# Substitutions in a helical minibinder against a YlbF family regulator

A lone arginine stands out among the largely nonpolar residues of the site examined here on the target, a YlbF family regulator. The binder is a 79-residue minibinder with two helices. Nothing was measured in the laboratory: every structure and binding effect below is a computed prediction.

Target sequence: MTFDEAIQQHKDNLTKNLSEFGEGHRLNRLHKEIDSNAADYEYYFNAGQQAQQAKVEELQTLYTQQGINMLKMQKRVDAVIIEIENMYLSGAIGFDTVKKLEQALKGE

Starting binder: SEEELIQQQNQQLEQQLEQLMQLIMEFLMFIRKFGKGKKGKKKKKKKEVEEKAKEMLEQIREAIAQFNEQIQQMREQLQ

Predicted starting complex, target first:
């Protein structure tokens, strides 16, 4: 929603609420007051939107970094599985022991 | 705050991964040590090595379970 859309929606709500009761002069004064203060309203509207957007971007960055860290750690676990398999091929202890460790590291 | 909670979760996950990697390194060093020895009286030593390897594997399985539990908790927060 843009600032202009927010202002127009507010004016439309005032019109709906006041025109039913013959309050045409009050409605005109309220619309003029809104217009005369619009620059101040726009400043706070934009500042609020910028603050909200900055918070959203900060949280998105933190969650993205957390997801990347999780993937990095999983890749390290996968790399160790490869080393265990290589040790098995070199004639290390028992095929069953290596296989069970590999399955446990994969969560199978 | 949310920032502090995310940092605590990441630190805990890193600690669990470090513990897991330490256990795996100890297991690999143990396996390499006995993979190089060849002597005719290896039957009794072979049984002891297999028992120790099984103990180390169990410790690794427990660390993996803790790591997977932490990962699952963090994934639920991303939903």
């Amino acid at each position: 929603m843009t600032f202009d859309e927010a202002i127009q929606q507010h004016k439309d709500n005032l019109t709906k609420n006041l025109s039913e009761f013959g309050e045409g002069h009050r409605l005109n004064r309220l619309h003029k007051e809104i217009d005369s203060n619009a620059a101040d309203y726009e400043y706070y509207f934009n500042a609020g939107q910028q603050a909200q957007q900055a918070k959203v971007e900060e949280l998105q960055t933190l969650y993205t970094q957390q997801g990347i860290n999780m993937l990095k750690m999983q890749k390290r676990v996968d790399a160790v599985i490869i080393e265990i398999e290589n040790m098995y091929l070199s004639g290390a202890i028992g095929f069953d022991t290596v296989k069970k460790l590999e399955q446990a590291l994969k969560g199978e | 705050s949310e920032e502090e909670l995310i940092q605590q979760q990441n630190q805990q996950l890193e600690q669990q991964l470090e513990q897991l990697m330490q256990l795996i390194m100890e297991f690999l060093m143990f396996i390499r040590k006995f993979g190089k020895g060849k002597k005719g009286k290896k039957k009794k030593k072979k049984k002891e090595v297999e028992e120790k390897a099984k103990e180390m594997l169990e410790q690794i399985r427990e660390a993996i379970a803790q790591f997977n539990e932490q990962i699952q908790q963090m994934r639920e927060q991303l939903q």

Substitutions always refer to the binder. Each mutant is built on and compared with the reference, the best design up to that point. The first reference is the starting binder, which has no reliably predicted position on the target.

## 1. L57T and L78A

Two helix 2 leucines, neither with a known partner, become smaller residues. The mutant is predicted to stick to the target as well as the reference. Its placement also stays uncertain, so the cost of removing nonpolar bulk cannot be judged.

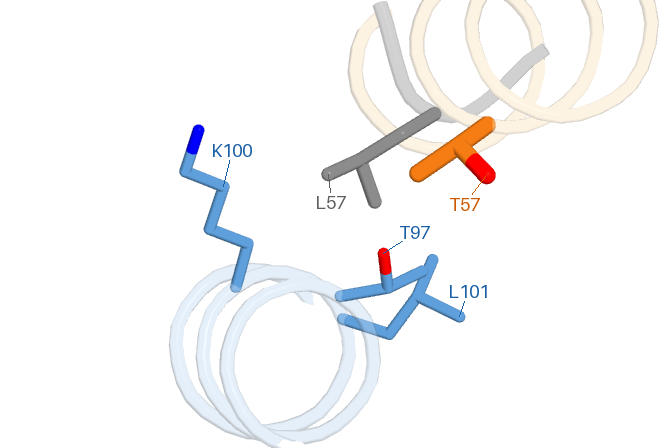
L57T is shown near target T97, K100 and L101, with the old side chain gray, the new one orange and target residues blue. Throughout, dashed lines are the polar contacts of just the one model drawn; the text goes by what most predictions agree on, which may be fewer bonds.

## 2. E14Y and L17I

In helix 1, an acid becomes aromatic and a leucine becomes its β-branched isomer; neither original has an assignable contact. Grafting the pair onto the reference leaves its predicted grip unchanged. No definite binding mode emerges.

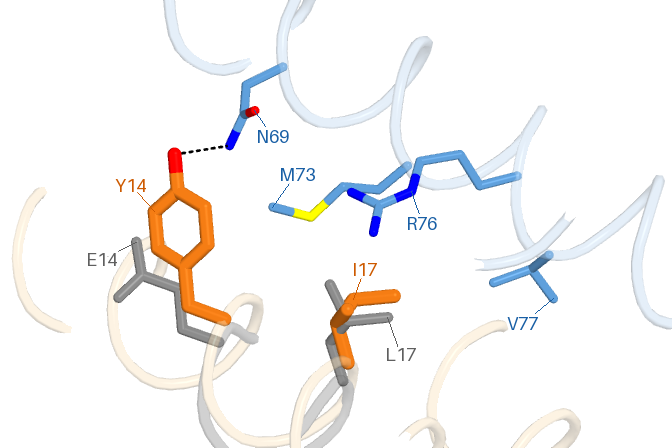
E14Y and L17I appear with target N69, M73, R76 and V77, the old binder overlaid on the new pose.

## 3. E14I, I64W and L78V

These substitutions remove a helix 1 charge, enlarge one helix 2 side chain and shorten another, all at positions without established contacts. The binder is expected to bind less tightly. Tryptophan may be hard to accommodate, but there is no dependable complex in which to check.

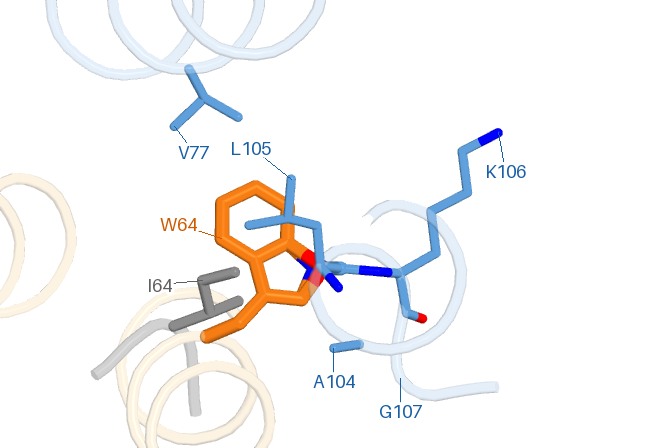
I64W is drawn with target V77, A104, L105, K106 and G107.

## 4. L28F, I60L and L78H

Aromatic rings replace leucines in both helices, and I60 becomes its isomer. The old residues have no defined partners. This mutant is modelled as holding the target about as well as the reference, and its orientation is still unresolved.

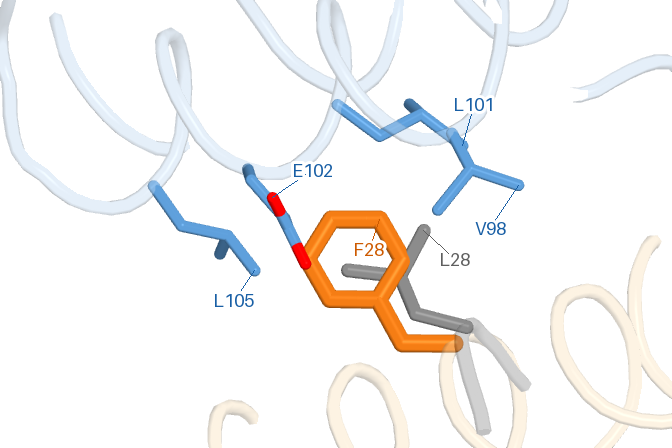
L28F appears with target V98, L101, E102 and L105, the old binder overlaid on the new pose.

## 5. E3K, I31A and I60V

A charge is reversed near the binder's N-terminus and an isoleucine is trimmed in each helix, again with no prior contacts to go by. The predicted grip is essentially unchanged. The smaller side chains bring no credible docking arrangement.

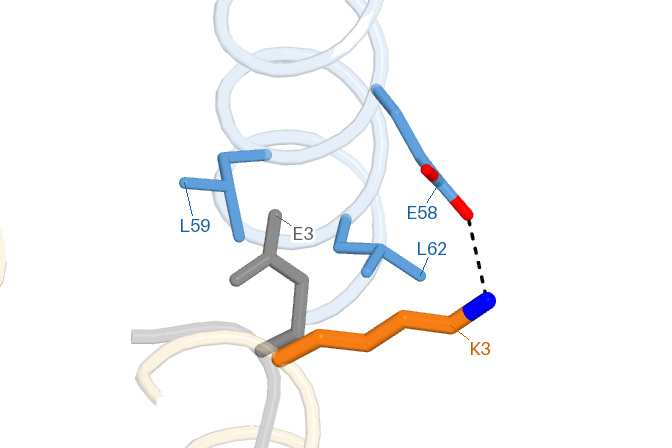
E3K appears with target E58, L59 and L62, the old binder overlaid on the new pose.

## 6. E3V, Q9E and L17E

Helix 1 loses one acid and gains two, at positions whose partners are unknown. The binder is expected to bind just as tightly. Redistributing charge this way does not settle where it sits.

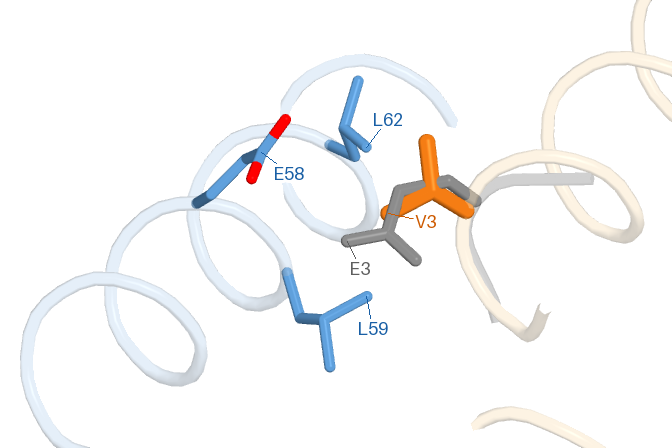
E3V appears with target E58, L59 and L62, the old binder overlaid on the new pose.

## 7. E3S, E14A and I31M

Two helix 1 glutamates become small neutral residues and I31 becomes a flexible methionine; none has a trustworthy contact beforehand. Predicted binding matches the reference. The complex remains too uncertain to interpret.

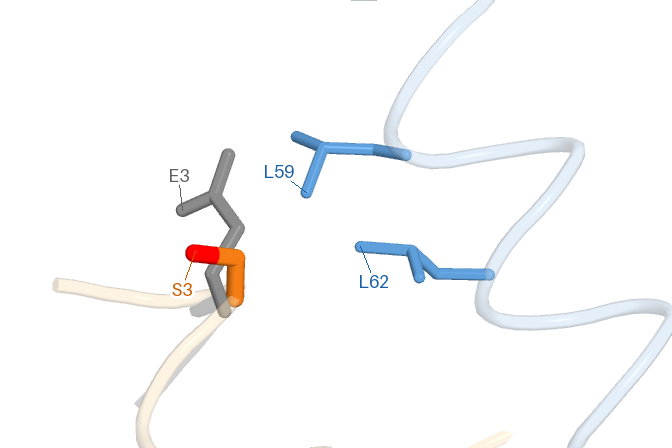
E3S appears with target L59 and L62, the old binder overlaid on the new pose.

## 8. R61A and N68P

Two polar helix 2 residues without assigned partners become alanine and proline. Grafting them onto the reference loosens its predicted grip. No contacts explain this, but proline lacks a backbone NH and may disrupt the helix. The starting binder remains the reference.

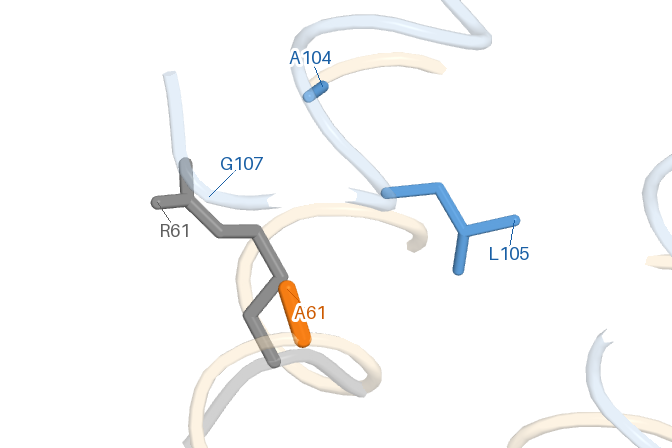
R61A appears with target A104, L105 and G107, the old binder overlaid on the new pose.

## 9. E3A and M21E

An acid is removed from the start of helix 1 and another is introduced near its middle, where the methionine has no known partner. The binder is expected to bind more tightly, and this mutant becomes the reference.

A well-defined complex now appears. Binder A3 only grazes target L59 and L62, whereas binder E21 forms a salt bridge with target R76 and rests against target L105. The charge pair plausibly helps fix the helix along an otherwise greasy surface. Earlier mutants that replace E3 show no gain, which fits this reading, but neither substitution is tested alone.

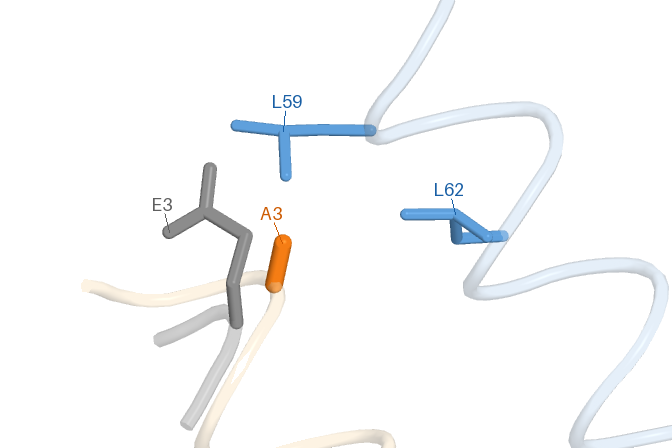
E3A appears with target L59 and L62, the old binder overlaid on the new pose.

## 10. L28Y and R61S

Binder L28 lies against target V98, L101 and E102, while R61, in helix 2, leans on target I84 and Y88. The mutant bearing L28Y and R61S is predicted to stick worse than the reference.

The defined binding mode is lost. Tyrosine may fit poorly where leucine sat, and serine probably cannot reach the surface that arginine covered; either could be responsible.

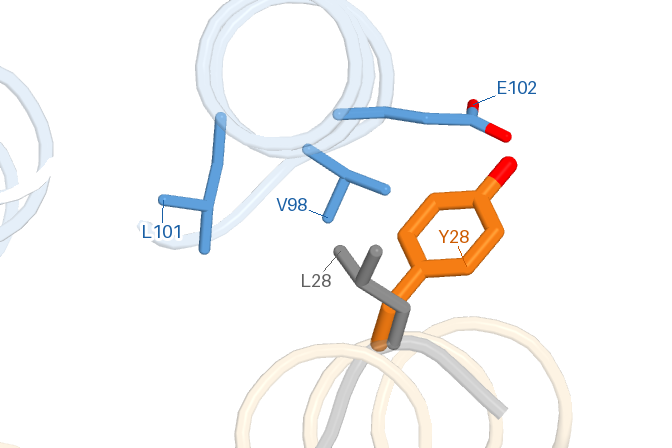
L28Y appears with target V98, L101 and E102, the mutant overlaid on the earlier design's pose.

## 11. L13F and I60F

Binder L13, in helix 1, touches target M73, and I60, in helix 2, touches target I84. Placing phenylalanine at both positions loosens the predicted grip.

The mutant can no longer be placed reliably. One or both rigid rings may crowd an interface that accommodates aliphatic side chains.

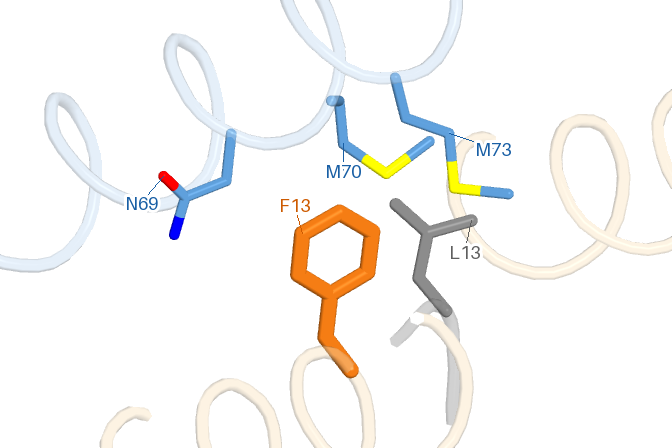
L13F is drawn with target N69, M70 and M73.

## 12. E2T and L20I

In helix 1, binder E2 contacts target L59 and Y63 and hydrogen-bonds to the tyrosine, while L20 just brushes target V77. With E2T and L20I, the binder is expected to bind less tightly.

Its position becomes uncertain again. Both new residues are β-branched and favor helices less than the originals, a possible cause alongside the shorter reach of threonine.

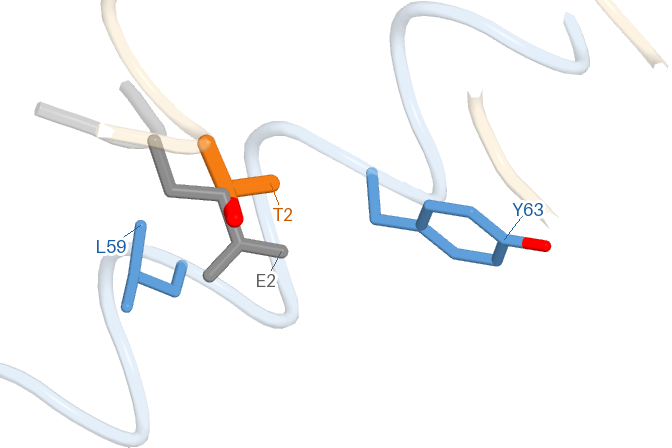
E2T is drawn with target L59 and Y63.

## 13. L17P and A53T

Binder L17 meets target M73 from the middle of helix 1, and A53, in helix 2, makes marginal contact with target I93. This mutant is modelled as sticking worse than the reference.

No dependable complex remains. Proline probably distorts helix 1 while removing the leucine's packing, although threonine may contribute.

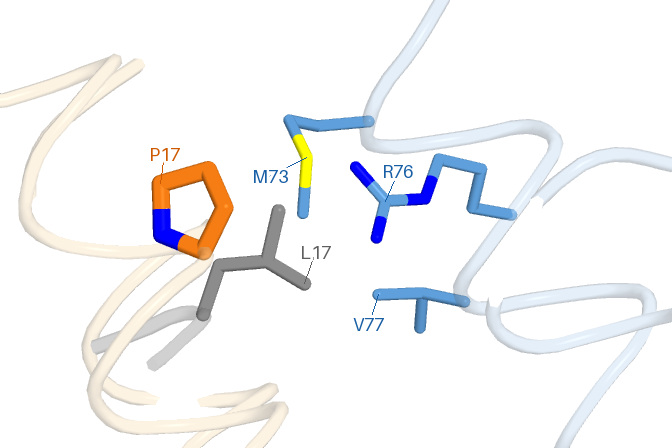
L17P is drawn with target M73, R76 and V77.

## 14. E2Q and E58R

Both binder glutamates hydrogen-bond to target tyrosines: E2 to Y63, while also touching L59, and E58, in helix 2, to Y88. Grafting on E2Q and E58R leaves the predicted grip about the same, and the reference is retained.

Binder Q2 keeps only target L59, R58 finds no stable partner, and binder I31 loses contact with target V98. Both hydrogen bonds therefore seem dispensable, suggesting that the loss in mutant 12 involves more than the bond to target Y63.

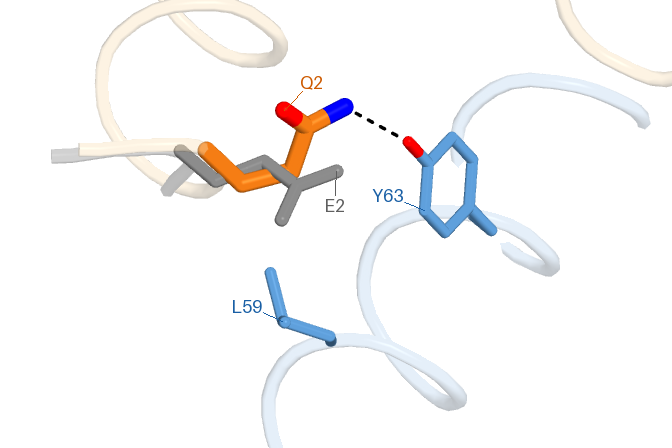
E2Q is drawn with target L59 and Y63.

## 15. G35E and N68E

Binder G35, late in helix 1, has no persistent target contact, and N68, in helix 2, skims target V77 and I81. With glutamate at both positions, the binder is expected to bind far more tightly. This mutant becomes the reference.

Binder E35 lies against target F95 and hydrogen-bonds to its backbone; replacing glycine may also steady the helix. Binder E68 hydrogen-bonds to target Q74, despite the nearby negative charge of target D78. Binder L20, I24 and F27 gain packing against target L105, E102 and V98, respectively.

Meanwhile, binder E2 lets go of target Y63, and the salt bridge from binder E21 to target R76 disappears, so that bridge is apparently not essential. The gain may reflect better seating of helix 1, but cannot be assigned to either glutamate alone.

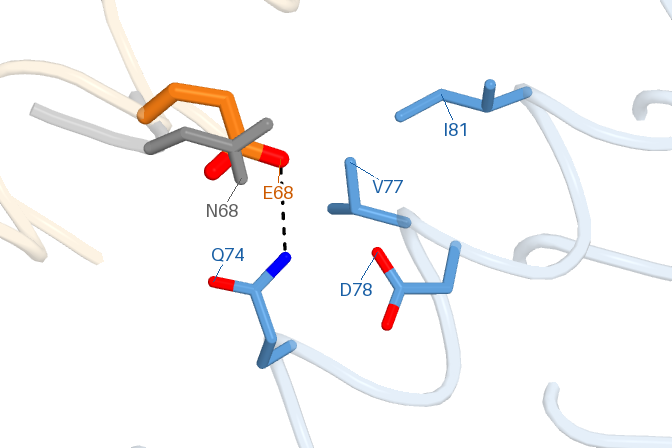
N68E is drawn with target Q74, V77, D78 and I81.

## 16. L28I, E50R and K54Y

Binder L28 now rests on target F95, V98 and K99, whereas E50 and K54, early in helix 2, have no lasting contacts. The binder bearing L28I, E50R and K54Y is predicted to stick better than the reference and replaces it.

Binder I28 settles against target V98, L101 and E102. Binder R50 hydrogen-bonds to the backbone of target loop residue G91, and Y54 covers target Y88 and I93. Recruiting these two idle positions probably extends the interface, though their effects are not separated from that of L28I.

Helix 1 also adjusts. Binder E21 regains its salt bridge with target R76, I24 trades target E102 for V80, and M25 takes over from L20 against target L105. Binder I6 loses contact with target Q66.

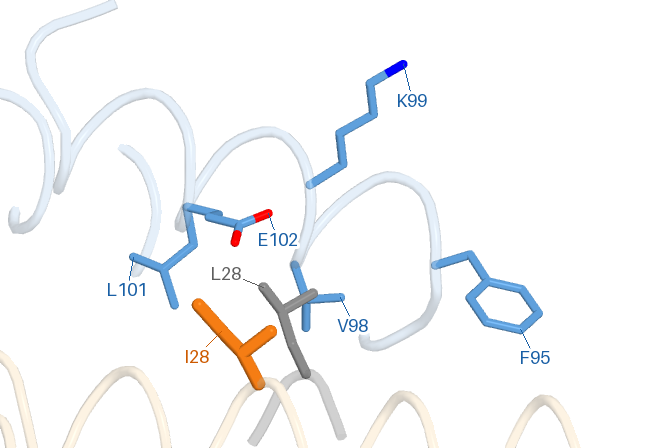
L28I is drawn with target F95, V98, K99, L101 and E102.

## 17. R61N and L78M

In helix 2, binder R61 lies across target I84 and Y88, and L78 contacts target Y63 and M70. With R61N and L78M, the predicted grip is about the same, so neither is kept.

Binder N61 exchanges packing for a hydrogen bond to target Y88, and M78 retains only target M70. The new bond may offset the reduced packing, or both positions may simply be tolerant.

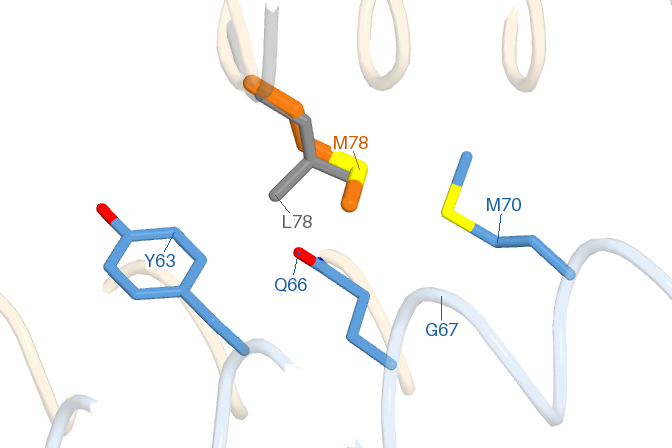
L78M is drawn with target Y63, Q66, G67 and M70.

## The best design and what the target favors

Mutant 16 is the best design, carrying E3A, M21E, L28I, G35E, E50R, K54Y and N68E. It has a confidently modelled interface and is predicted to bind far better than the starting binder.

Final binder: SEAELIQQQNQQLEQQLEQLEQLIMEFIMFIRKFEKGKKGKKKKKKKEVREKAYEMLEQIREAIAQFEEQIQQMREQLQ

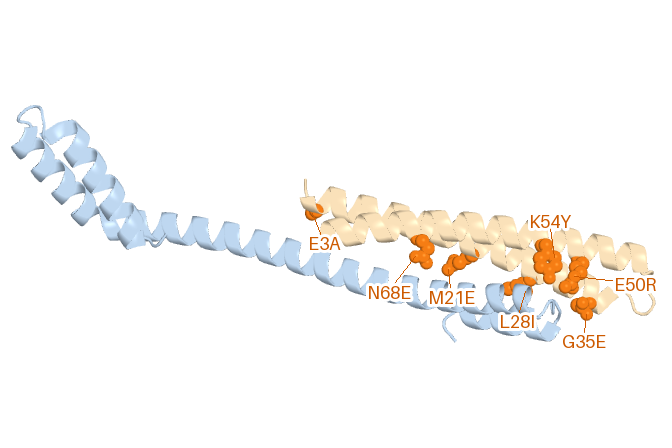
The final complex shows the target in pale blue and the binder in pale orange, with side chains that differ from the start as orange spheres.

The predictions favor two intact helices covering a long nonpolar surface. In helix 1, aliphatic L13 and L17 meet target M73, while I24, M25, F27, I28 and I31 cover the patch around target V98, L101 and L105. In helix 2, nonpolar L57, I60, I64, F67 and I71 follow the target from Y88 and I84 to M70, and aromatic Y54 reaches target Y88 and I93. Many of these roles are inferred from the model alone.

Long polar side chains are favored around this core: glutamate at binder position 21 for target R76, at 35 beside target F95 and at 68 for target Q74, with arginine at 50 for the target G91 backbone and at 32 for target E102. Binder positions 2, 58, 61 and 78 appear to tolerate some change.

The predictions disfavor mutants with proline inside either helix, and those with bulky rings at 13 and 60 together or at 64. The pairs L28Y with R61S and E2T with L20I also fare poorly. Because every mutant combines substitutions, these cautions apply most firmly to the combinations tried.